# Side chain by side chain: an antibody Fv against a Clostridia TIGR04076 family protein

The starting design was an antibody Fv that sat on its target mostly through its heavy chain. The target is a TIGR04076 family protein from Clostridia, and the sequence used may be only one domain of it. Every structure and every outcome described here was computed by a structure prediction model; nothing was measured in an assay.

Target sequence: MGRKVKLTITESNCRSGFHKKGDEFIIDEDKTICPPMCVELWHYAYPYVWALINGAESDSSTGIKTRSNAVICPDEGRVRLLIEVIDE

Starting design, heavy-chain and light-chain variable domains: VH: QVQLQESGPGLVKPSETLSLTCTVSGYSISKYDFLGWIRQPPGKGLEWIGSIVNQRYTFYNPSLKTRVTISVDTSKNQFSLKLSSVTAADTAVYYCARERLLINPPLQLLYSYFDIWGQGTMVTVSS VL: QSALTQPPSASGSPGQSVTISCTGTSSDVRLLGVVSWYQQHPGKAPKLMIYEVSKRPSGVPDRFSGSKSGNTASLTVSGLQAEDEADYYCSSTAEGLIEVFGGGTKLTVL

This is the structural model for those sequences.
């Protein structure tokens, strides 16, 4: 019954090889399990995963509100992640 | 026609608990709604008290955190404020409000604002 | 004592423009990332006038505008009218979703 978000790796030059473009992860509000992701990428993503699950919207520079947010890995932006609310 | 309306006793004795209820009309409270309480002492500015989302995640002003409880009753379409151990400094107009939480992608910041406010209710703490 | 500082008062004559400032402390750059502004007439609830620095909700006239430069956000009221006489509060969101209001500015229309 809870909201879900999908995390998609949209670009990856990950030095450790953890992530490749097209990898997907589902975060389910009713489950309390972290996805199998790089710890630093997950740390940077989690505030927005939490916000989107709990009803936040993303207010882009274009003025269009969406239920998504992009996150960039702190390692020189080598990994890019898209977080999207998906239908329950 | 979304409306918020505060209710509760207008007078509270020192050391007791201030208890207010906000009744929401025009929509049903969901777990995705952010809801907040703000107060204003007479002749003074606005002070955020706290917010609640998903009927469980609470965020409180650090100066009040030890005395504040905010809760939601979806069966009555209401949310509530309890402030314990009150003193004269807690005399204020109390507002409930609907809160919007947004992500600002260029800055990667979470921020919020209050888009709909109740009319406010005066609470006086006096013997 | 608020982390957001506003002048206590401002004034202007009908038809003129007035600008109200909101300045964050130098130690909390997060507070001036995104700013909102509220108008409050005496005895009334606050009303949202500006969110996200410069965006107006539906129904707010375009003579109310917001901007930010460095550590200072500004609300400008142009074409000043008697009904604009009110208290104005800026607000922002600090770390941990802590909401902060400025101390307020009383705008007088002369």
């Amino acid at each position: 019954m809870g909201r879900k978000v999908k995390l998609t790796i949209t670009e990856s030059n990950c030095r450790s090889g953890f992530h490749k473009k097209g990898d997907e992860f589902i975060i389910d509000e009713d489950k309390t399990i972290c996805p199998p992701m790089c710890v630093e990428l997950w740390h940077y993503a989690y505030p927005y995963v939490w916000a989107l699950i709990n009803g936040a919207e993303s207010d882009s520079s274009t003025g269009i509100k969406t239920r998504s947010n992009a996150v960039i890995c702190p390692d020189e932006g080598r990994v890019r992640l898209l977080i999207e609310v998906i239908d329950e | 026609q979304v409306q918020l309306q505060e209710s509760g006793p207008g007078l509270v004795k020192p050391s007791e608990t201030l208890s207010l209820t906000c009744t929401v009309s025009g929509y049903s409270i969901s777990k995705y709604d952010f809801l907040g309480w703000i107060r204003q002492p007479p002749g003074k500015g606005l002070e955020w008290i706290g917010s609640i989302v998903n009927q469980r995640y609470t965020f409180y002003n650090p100066s009040l955190k030890t005395r504040v409880t905010i809760s939601v009753d979806t069966s009555k379409n209401q949310f509530s404020l309890k402030l314990s151990s009150v003193t004269a400094a807690d005399t204020a107009v109390y507002y409930c409000a609907r809160e919007r939480l947004l992500i600002n992608p260029p800055l990667q910041l979470l921020y919020s604002y209050f888009d709909i406010w109740g009319q406010g209710t005066m609470v006086t703490v006096s013997s | 004592q608020s982390a957001l500082t506003q002048p206590p008062s401002a004034s202007g004559s009908p038809g003129q423009s007035v600008t109200i400032s909101c300045t964050g402390t130098s130690s909390d750059v997060r507070l001036l990332g995104v700013v909102s502004w509220y108008q409050q007439h005496p005895g009334k609830a606050p009303k949202l006038m500006i969110y996200e620095v410069s965006k107006r909700p539906s129904g707010v006239p375009d003579r109310f505008s917001g901007s930010k430069s460095g550590n200072t956000a500004s609300l400008t009221v142009s074409g000043l009218q008697a009904e604009d006489e009110a208290d104005y509060y800026c607000s922002s969101t600090a770390e941990g979703l802590i909401e902060v209001f400025g101390g307020g500015t009383k705008l007088t229309v002369l």

Residues are numbered sequentially along each chain, not by an antibody scheme.

In the starting model, the long heavy-chain CDR-H3 loop lay along the target's strand residues Glu57 to Asp59, with backbone hydrogen bonds from Leu101 and Ile103. Ile103, Gln108 and Leu110 met the target's Tyr48. Heavy-chain Phe34, Val53, Tyr57 and Phe59 gathered around the target's Trp50, joined by light-chain Leu97. At one edge, heavy-chain Lys31 and Asn54 reached the target's Glu29. At the other, light-chain Lys55 formed a salt bridge with the target's Asp59.

## The Glu29 edge and the Trp50 face

Trial 1 made two heavy-chain changes, tyrosine 32 to isoleucine and asparagine 54 to tyrosine. Grafting them onto the starting design was predicted to loosen its grip on the target, so neither was kept. Tyr32 had rested against the target's Arg3, Asn54 and Gly55, while heavy-chain Asn54 had hydrogen-bonded to the target's Glu29 and Asn54. The new side chains could not be placed with confidence, so their contacts can't be read. Isoleucine cannot hydrogen-bond through its side chain, which may have suited this polar edge poorly, but the pair can't be separated.

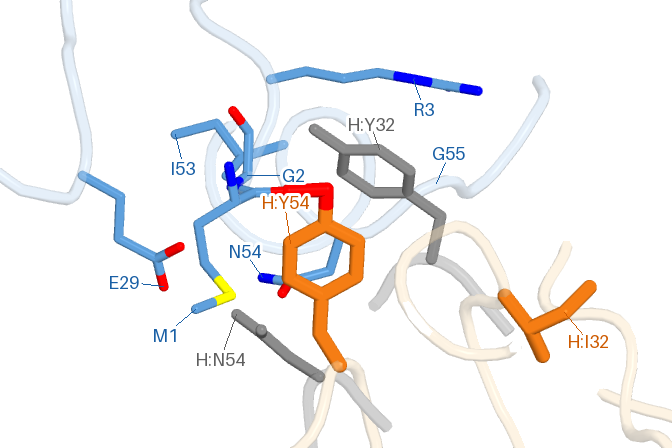
Heavy-chain tyrosine 32 to isoleucine and asparagine 54 to tyrosine, with old side chains in gray, new ones in orange, and target residues including Arg3, Glu29 and Asn54 in blue. Only one of the repeated predictions is pictured each time, with dashes for its possible hydrogen bonds; some don't hold up in repeat predictions, and the text doesn't count them.

Trial 2 changed heavy-chain phenylalanine 59 to leucine and glutamine 108 to tryptophan. The complex between the target and this variant was predicted to bind far less tightly than the best design so far, which remained the starting design. Phe59 had packed on the target's Trp50. Gln108 had done several jobs: its backbone hydrogen-bonded to Tyr48, and its side chain to Asn69 and the backbone of Ala70. Neither replacement had a trustworthy position. Tryptophan is much bulkier than glutamine and may not have fitted, though the loss of an aromatic ring at 59 could equally have contributed.

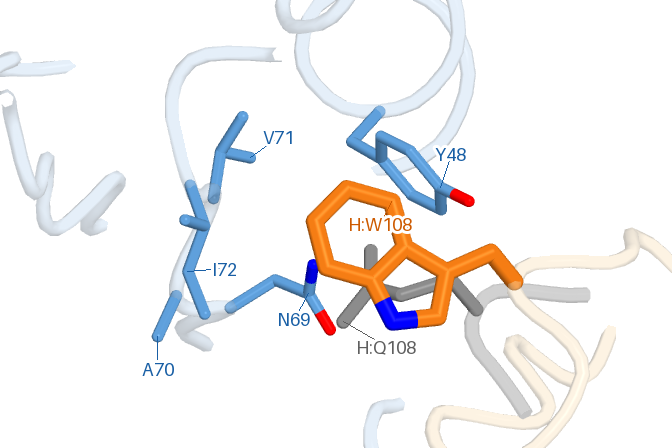
Heavy-chain glutamine 108 to tryptophan, with target residues including Tyr48, Asn69 and Ala70.

## The light-chain side and the neighboring loop

Trial 3 changed light-chain tyrosine 51 to tryptophan. All told, the variant was predicted to bind the target about as strongly as before, and the change was not carried forward. Tyr51 had only grazed the target's Asp59 and Lys65; the tryptophan packed properly against both. One large aromatic had replaced another, and the extra contact apparently added little.

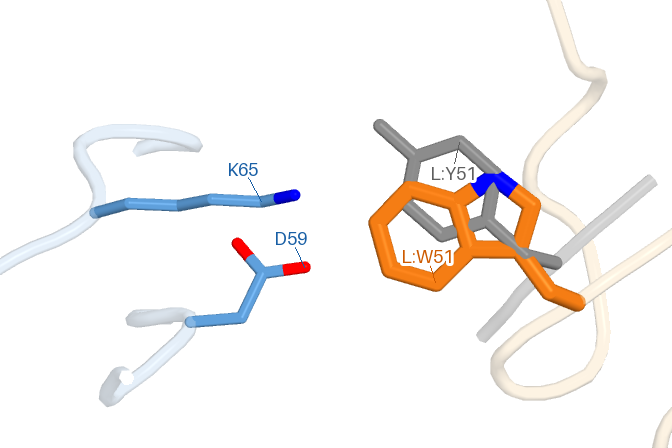
Light-chain tyrosine 51 to tryptophan, with the target's Asp59 and Lys65.

Trial 4 changed heavy-chain proline 105 to tyrosine. Grafting it onto the best design so far was predicted to leave its grip on the target about the same, so proline stayed. The proline had packed on the target's Asp59 and Ser60. The tyrosine packed on Asn69 and Ala70 instead and gained a backbone-to-backbone hydrogen bond with Asp59. Elsewhere, Ile103 picked up Ala51, but Leu102 lost its packing on Asp59 and Gln108 its hydrogen bond to the backbone of Ala70. Those gains and losses may simply have offset each other.

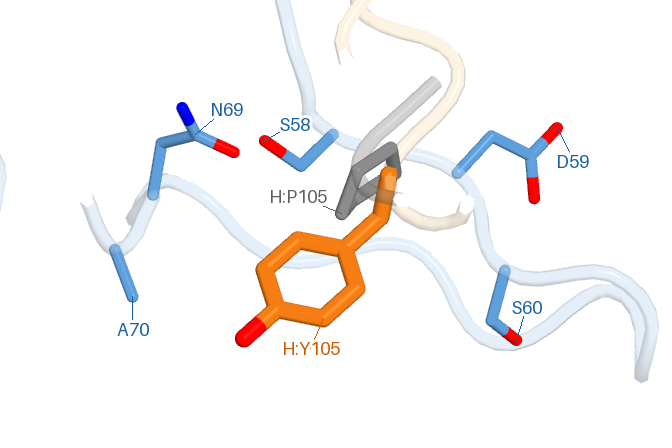
Heavy-chain proline 105 to tyrosine, with target residues including Asp59, Ser60, Asn69 and Ala70.

Trial 5 changed light-chain glycine 33 to asparagine. The complex between the target and this variant was predicted to bind about as tightly as the best design so far, which was left alone. Neither residue had a steady contact with the target, so a near-neutral result is unsurprising. Small shifts appeared elsewhere: light-chain Lys55 now packed on Asp59, while heavy-chain Phe34 lost Trp50 and Pro105 lost Ser60. A change at a residue that doesn't touch the target gives no clear explanation for them.

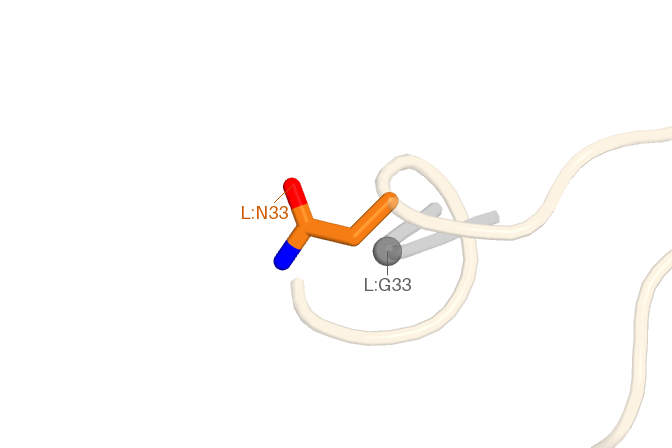
Light-chain glycine 33 to asparagine, where no target residue is close enough to be drawn.

## Around the target's Tyr48 and Asn69

Trial 6 changed heavy-chain isoleucine 103 to leucine and leucine 110 to valine. All told, the variant was predicted to bind the target more weakly, and neither change was kept. Ile103 had been a central contact, packing on the target's Tyr48, Leu52, Ser58 and Asn69 and pairing through its backbone with Glu57 and Asp59. Leu110 had packed on Tyr48 and Ala51. All four residues are greasy, so polarity isn't the issue; shape and size may be. The new positions were too uncertain to say more, or to divide the blame.

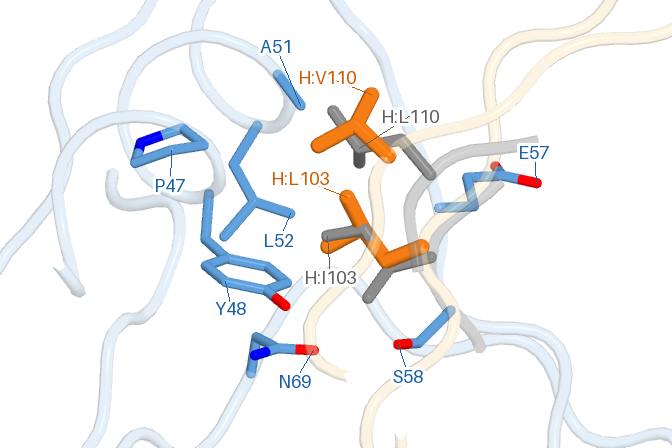
Heavy-chain isoleucine 103 to leucine and leucine 110 to valine, with target residues including Tyr48, Ala51, Leu52 and Ser58.

Trial 7 changed heavy-chain glutamine 108 to methionine and light-chain tyrosine 51 to isoleucine. Grafting both onto the best design so far was predicted to leave its grip on the target about the same, and the starting design still stood. Met108 kept the backbone hydrogen bond to Tyr48 and the packing there, but lost the side-chain hydrogen bonds to Asn69 and the backbone of Ala70, as expected of a side chain that hydrogen-bonds poorly. Ile51 no longer touched the target, and light-chain Lys55 lost its salt bridge with Asp59. Heavy-chain Leu102 and Pro105 each lost a contact too, while Ile103 gained Ala51. On contacts alone a drop might have been expected, so they don't explain this result.

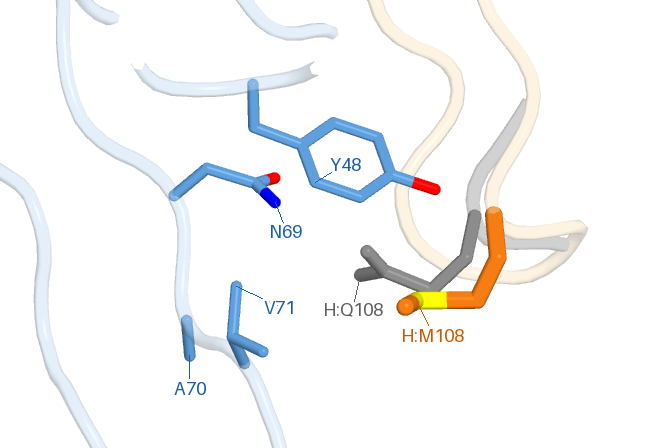
Heavy-chain glutamine 108 to methionine, with target residues including Tyr48, Asn69 and Ala70.

## CDR-H1 between Arg3 and Glu29

Trial 8 changed heavy-chain tyrosine 32 to arginine. The complex between the target and this variant was predicted to bind more tightly than the best design so far, and Arg32 was carried forward. Where the tyrosine had packed on the target's Arg3, Asn54 and Gly55, the arginine formed a salt bridge with Glu29 and a hydrogen bond to the backbone of Ile53, while still packing on Arg3. Being near Arg3 puts two positive charges close together, and neighboring Lys31 gave up its own salt bridge with Glu29. The likeliest reason for the net gain is arginine's positive charge beside the acidic Glu29.

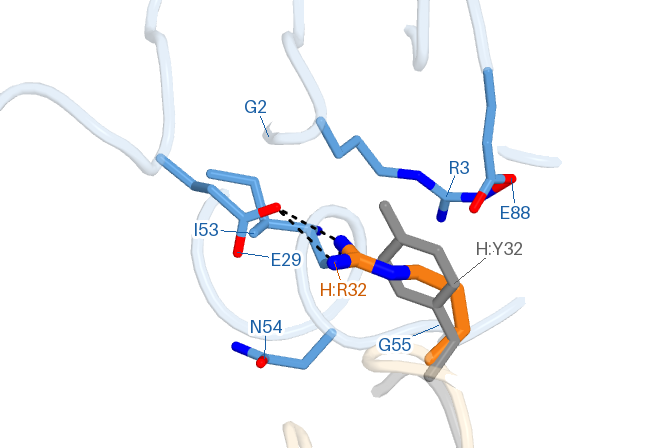
Heavy-chain tyrosine 32 to arginine, with target residues including Arg3, Glu29 and Ile53.

Trial 9 changed heavy-chain lysine 31 to arginine and the new arginine 32 to glutamine. All told, the variant was predicted to bind the target about equally well, so Lys31 and Arg32 stayed. Arg31 formed salt bridges with the target's Glu29 and Asp30, whereas Lys31 had only grazed Glu29. Gln32 gave up its predecessor's salt bridge and packed on Arg3, Asn54 and Gly55. In effect the positive charge facing Glu29 moved one residue along, which may be why the prediction barely moved.

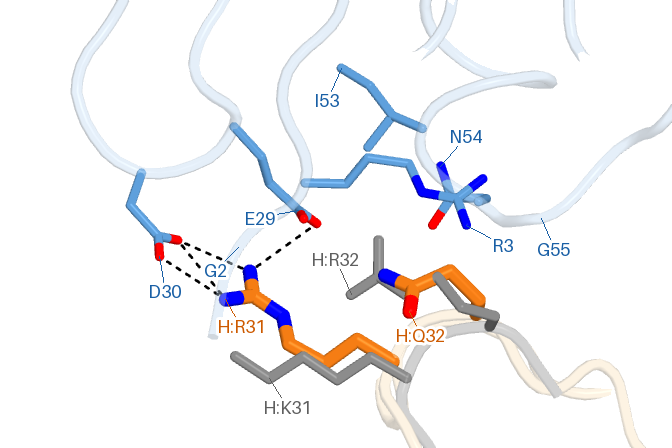
Heavy-chain lysine 31 to arginine and arginine 32 to glutamine, with target residues including Arg3, Glu29 and Asp30.

## Along the CDR-H3 loop

Trial 10 changed heavy-chain tyrosine 57 to tryptophan and leucine 101 to aspartate. Grafting both onto the best design so far was predicted to loosen its grip on the target severely, and neither was kept. Tyr57 had packed on the target's Trp50 and Asn54; Leu101 had packed on Ala51 and Ala56 and paired with Glu57 through its backbone. The new side chains had no reliable position. Aspartate is charged where leucine had met two alanines, and it would also sit near the acidic Glu57, so it is a plausible culprit, though the tryptophan was not tested alone.

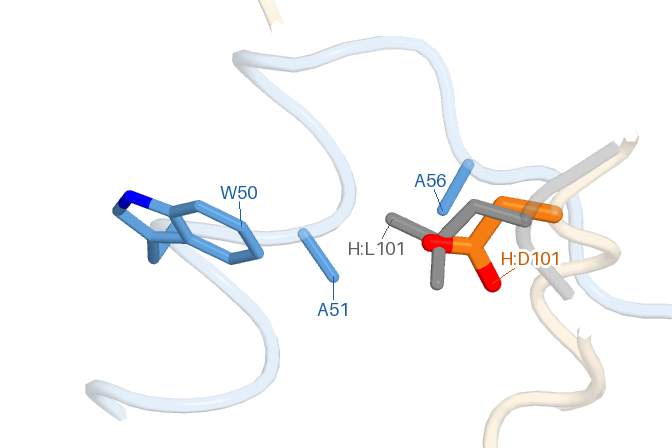
Heavy-chain leucine 101 to aspartate, the variant laid onto the earlier design's pose, with the target's Trp50, Ala51 and Ala56.

Trial 11 changed heavy-chain leucine 102 to methionine and proline 105 to tyrosine. The complex between the target and this variant was predicted to bind more tightly than the best design so far, and both changes were carried forward. Met102 kept Leu102's packing on the target's Glu57 and Asp59 and added Lys65. Tyr105 packed on Asn69 and Ala70, where the proline had made only slight contact, and Ile103 lost Ala51. The larger contact surface may have helped. Tyrosine 105 alone had been roughly neutral in trial 4, but that was before Arg32 arrived, so the credit belongs to the pair.

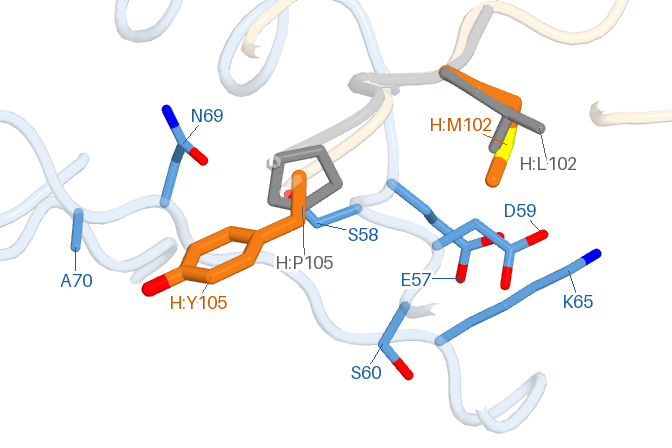
Heavy-chain leucine 102 to methionine and proline 105 to tyrosine, with target residues including Glu57, Asp59, Lys65, Asn69 and Ala70.

Trial 12 changed heavy-chain leucine 101 to phenylalanine and glutamine 108 to leucine. All told, the variant was predicted to bind the target more weakly, and both were dropped. Phe101 kept every contact of Leu101 and added the target's Trp50. Leu108 kept its backbone hydrogen bond to Tyr48 and packed there, but lost the side-chain hydrogen bond to Asn69, which leucine cannot make. That loss may have mattered, although Met108 lost the same bond in trial 7 without a clear penalty. The bulkier Phe101 remains a possible cause.

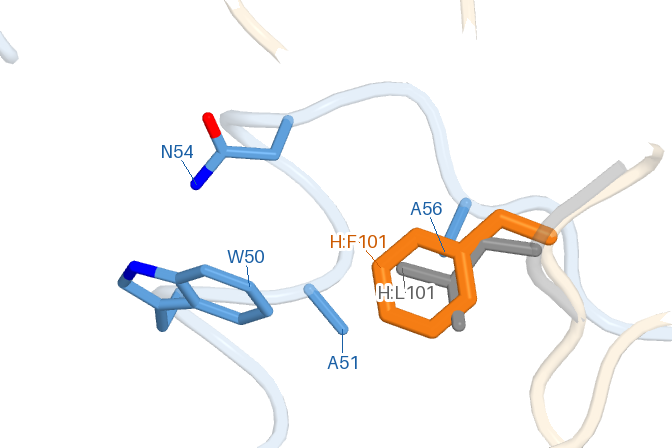
Heavy-chain leucine 101 to phenylalanine, with the target's Trp50, Ala51, Asn54 and Ala56.

Trial 13 changed heavy-chain proline 106 to glutamate and leucine 110 to isoleucine. Grafting both onto the best design so far was predicted to improve its grip on the target, and both were carried forward. Pro106 had only skimmed the target's Asp59. Glu106 packed on Ser60 and Ser61 and hydrogen-bonded to Ser61's side chain and backbone. Ile110 kept Tyr48 and Ala51 and added Pro47. A polar side chain beside two serines is a sensible match, but the two changes were never tested apart.

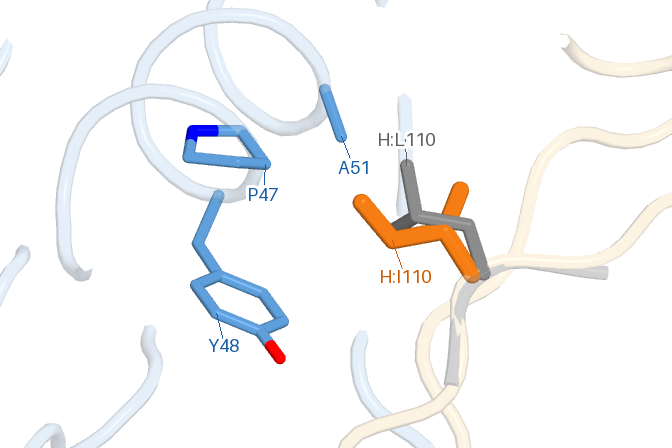
Heavy-chain leucine 110 to isoleucine, with the target's Pro47, Tyr48 and Ala51.

Trial 14 changed heavy-chain tyrosine 105 to phenylalanine and glutamine 108 to lysine. The complex between the target and this variant was predicted to bind less tightly than the best design so far, which was left unchanged. Phe105 lost the backbone pairing with Asp59 and its packing on Ser60 and Ala70, and settled on Tyr48 and Ser58. Lys108 merely grazed Tyr48, losing its backbone hydrogen bond there and the side-chain one to Asn69. Ile103 also lost its backbone pairing with Asp59. This stretch of loop seems to have shifted, and the pair doesn't show which change was responsible.

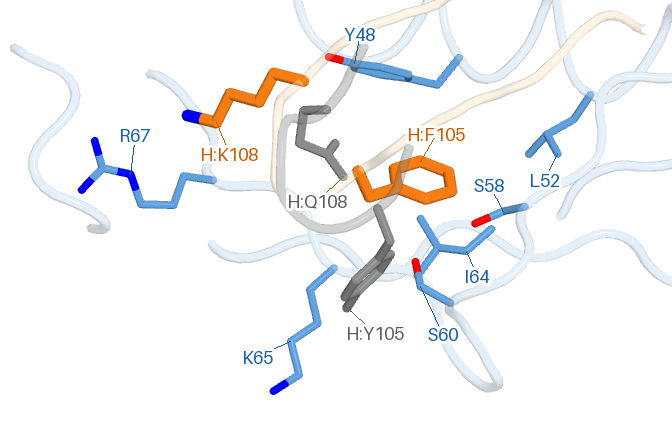
Heavy-chain tyrosine 105 to phenylalanine and glutamine 108 to lysine, with target residues including Tyr48, Ser58 and Ser60.

## CDR-H2 at Glu29 and Asn54

Trial 15 changed heavy-chain asparagine 54 to phenylalanine. All told, the variant was predicted to bind the target far more weakly, and asparagine stayed. It had hydrogen-bonded to the target's Glu29 and Asn54; the phenylalanine had no steady contact at all. Heavy-chain Arg56 gained a hydrogen bond to the backbone of Glu29, but Val53 lost Trp50 and Ile103 lost Ala56. Phenylalanine's side chain cannot hydrogen-bond, which probably explains much of the loss, and here no second change clouds the reading.

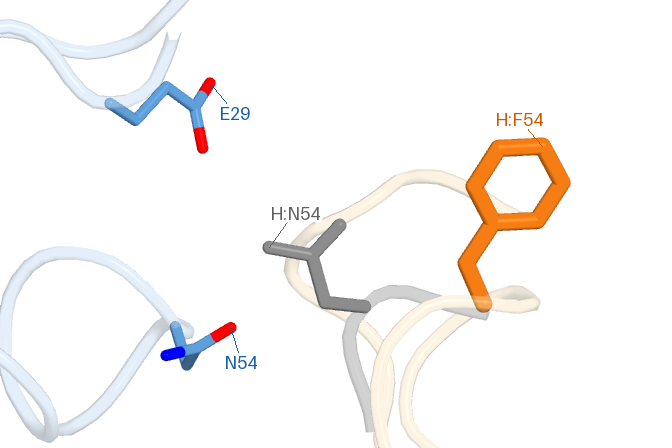
Heavy-chain asparagine 54 to phenylalanine, with the target's Glu29 and Asn54.

Trial 16 changed heavy-chain asparagine 54 to aspartate and isoleucine 110 back to leucine. Grafting both onto the best design so far was predicted to loosen its grip on the target, so neither was kept. Asp54 lost the hydrogen bonds and placed a negative charge close to the target's Glu29, where repulsion is likely. Leu110 lost Pro47 but kept Tyr48 and Ala51. Either change could have contributed.

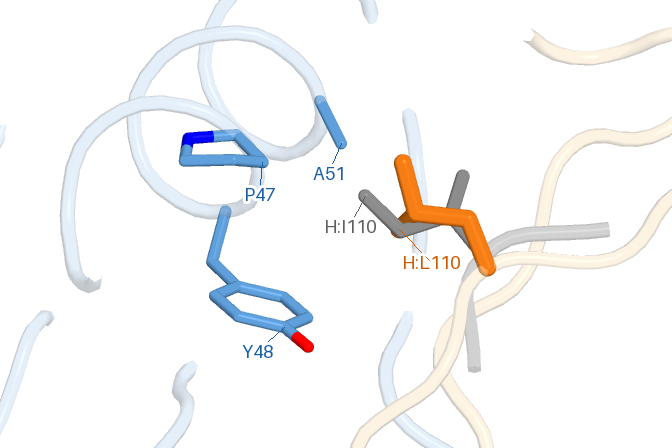
Heavy-chain isoleucine 110 to leucine, with the target's Pro47, Tyr48 and Ala51.

## The Ser60–Ser61 loop and its surroundings

Trial 17 changed heavy-chain isoleucine 103 to leucine and glutamate 106 to aspartate. The complex between the target and this variant was predicted to bind far less tightly than the best design so far, and both were dropped. Leu103 lost the target's Ala51 and Ser58 and the backbone pairing with Asp59. Asp106 lost every steady contact with Ser60 and Ser61; its side chain carries the same charge as glutamate but is shorter, and may not have reached. Tyr105 lost its pairing with Asp59, and Gln108 its hydrogen bond to Asn69. The two causes can't be separated.

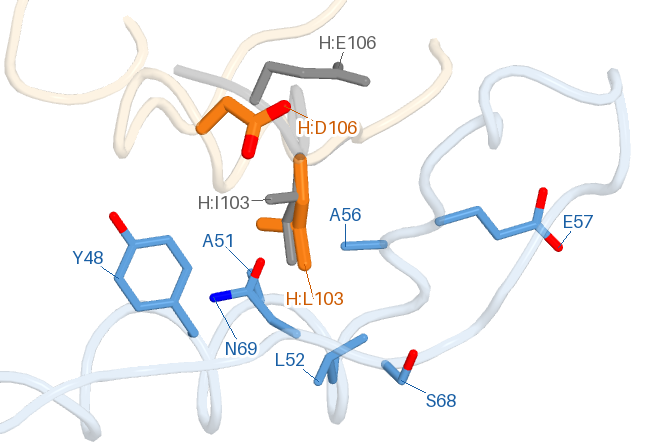
Heavy-chain isoleucine 103 to leucine and glutamate 106 to aspartate, with target residues including Tyr48, Ala51, Leu52 and Asn69.

Trial 18 changed light-chain lysine 55 to arginine. All told, the variant was predicted to bind the target about as strongly as before, and lysine stayed. Arg55 kept both the salt bridge with the target's Asp59 and the hydrogen bond to the backbone of Ser60, losing only some packing on Asp59. Both side chains are positively charged, which probably explains the similar result.

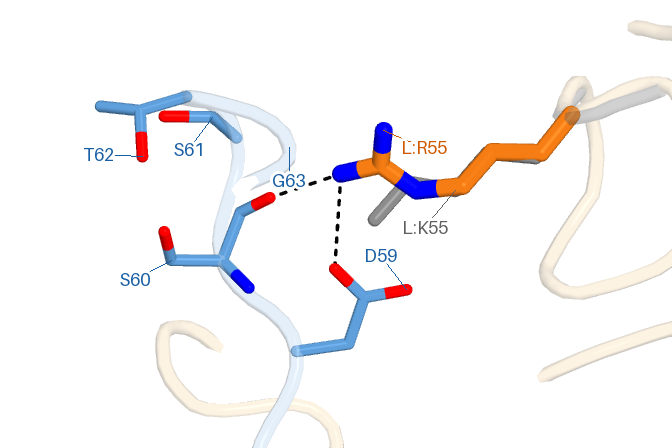
Light-chain lysine 55 to arginine, with target residues including Asp59, Ser60 and Ser61.

The best design overall was therefore the one from trial 13. It carried five heavy-chain changes from the start: tyrosine 32 to arginine, leucine 102 to methionine, proline 105 to tyrosine, proline 106 to glutamate and leucine 110 to isoleucine. It was predicted to bind far more strongly than the starting design.

Final design, heavy-chain and light-chain variable domains: VH: QVQLQESGPGLVKPSETLSLTCTVSGYSISKRDFLGWIRQPPGKGLEWIGSIVNQRYTFYNPSLKTRVTISVDTSKNQFSLKLSSVTAADTAVYYCARERLMINYELQLIYSYFDIWGQGTMVTVSS VL: QSALTQPPSASGSPGQSVTISCTGTSSDVRLLGVVSWYQQHPGKAPKLMIYEVSKRPSGVPDRFSGSKSGNTASLTVSGLQAEDEADYYCSSTAEGLIEVFGGGTKLTVL

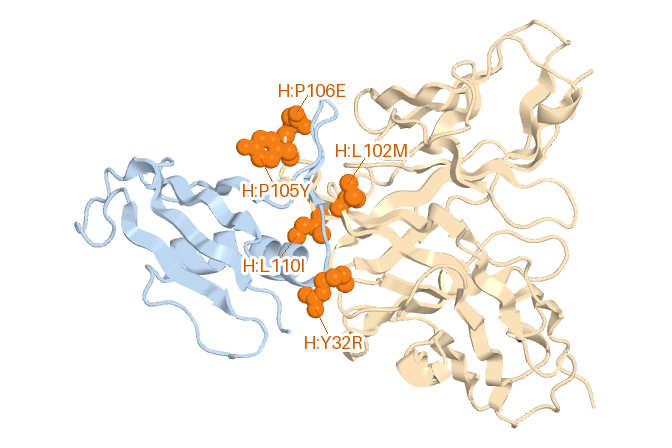
The whole final complex, with the target in pale blue, the binder in pale orange, and the side chains that differ from the start as orange spheres.

## What this target wants from a binder

The predictions favor a positive charge in heavy-chain CDR-H1 facing the target's Glu29. Arginine 32 did this best on its own evidence, and arginine 31 beside glutamine 32 did about as well. Next to it, heavy-chain position 54 wants asparagine. Phenylalanine failed there alone, and tyrosine and aspartate each sat in a weaker pair; a negative charge near Glu29 looks especially unwise.

Along CDR-H3, the predictions favor greasy side chains of a particular shape. Isoleucine 103 is central, and both pairs that swapped it for leucine lost ground. Leucine 101 was best left alone, and isoleucine at 110 is favored, though it was never tested by itself. Glutamine 108 suits the spot between Tyr48 and Asn69: methionine was tolerated, while tryptophan, leucine and lysine all appeared in weaker pairs. Methionine 102 with tyrosine 105, and a glutamate at 106 to reach Ser60 and Ser61, belong to winning combinations rather than proven single gains.

The aromatic residues at heavy-chain 57 and 59, around Trp50, are probably worth keeping, although each was changed only alongside another residue. The light chain looked more forgiving: changes at 33, 51 and 55 made little predicted difference, provided position 55 stayed positively charged, the only kind of side chain tried there.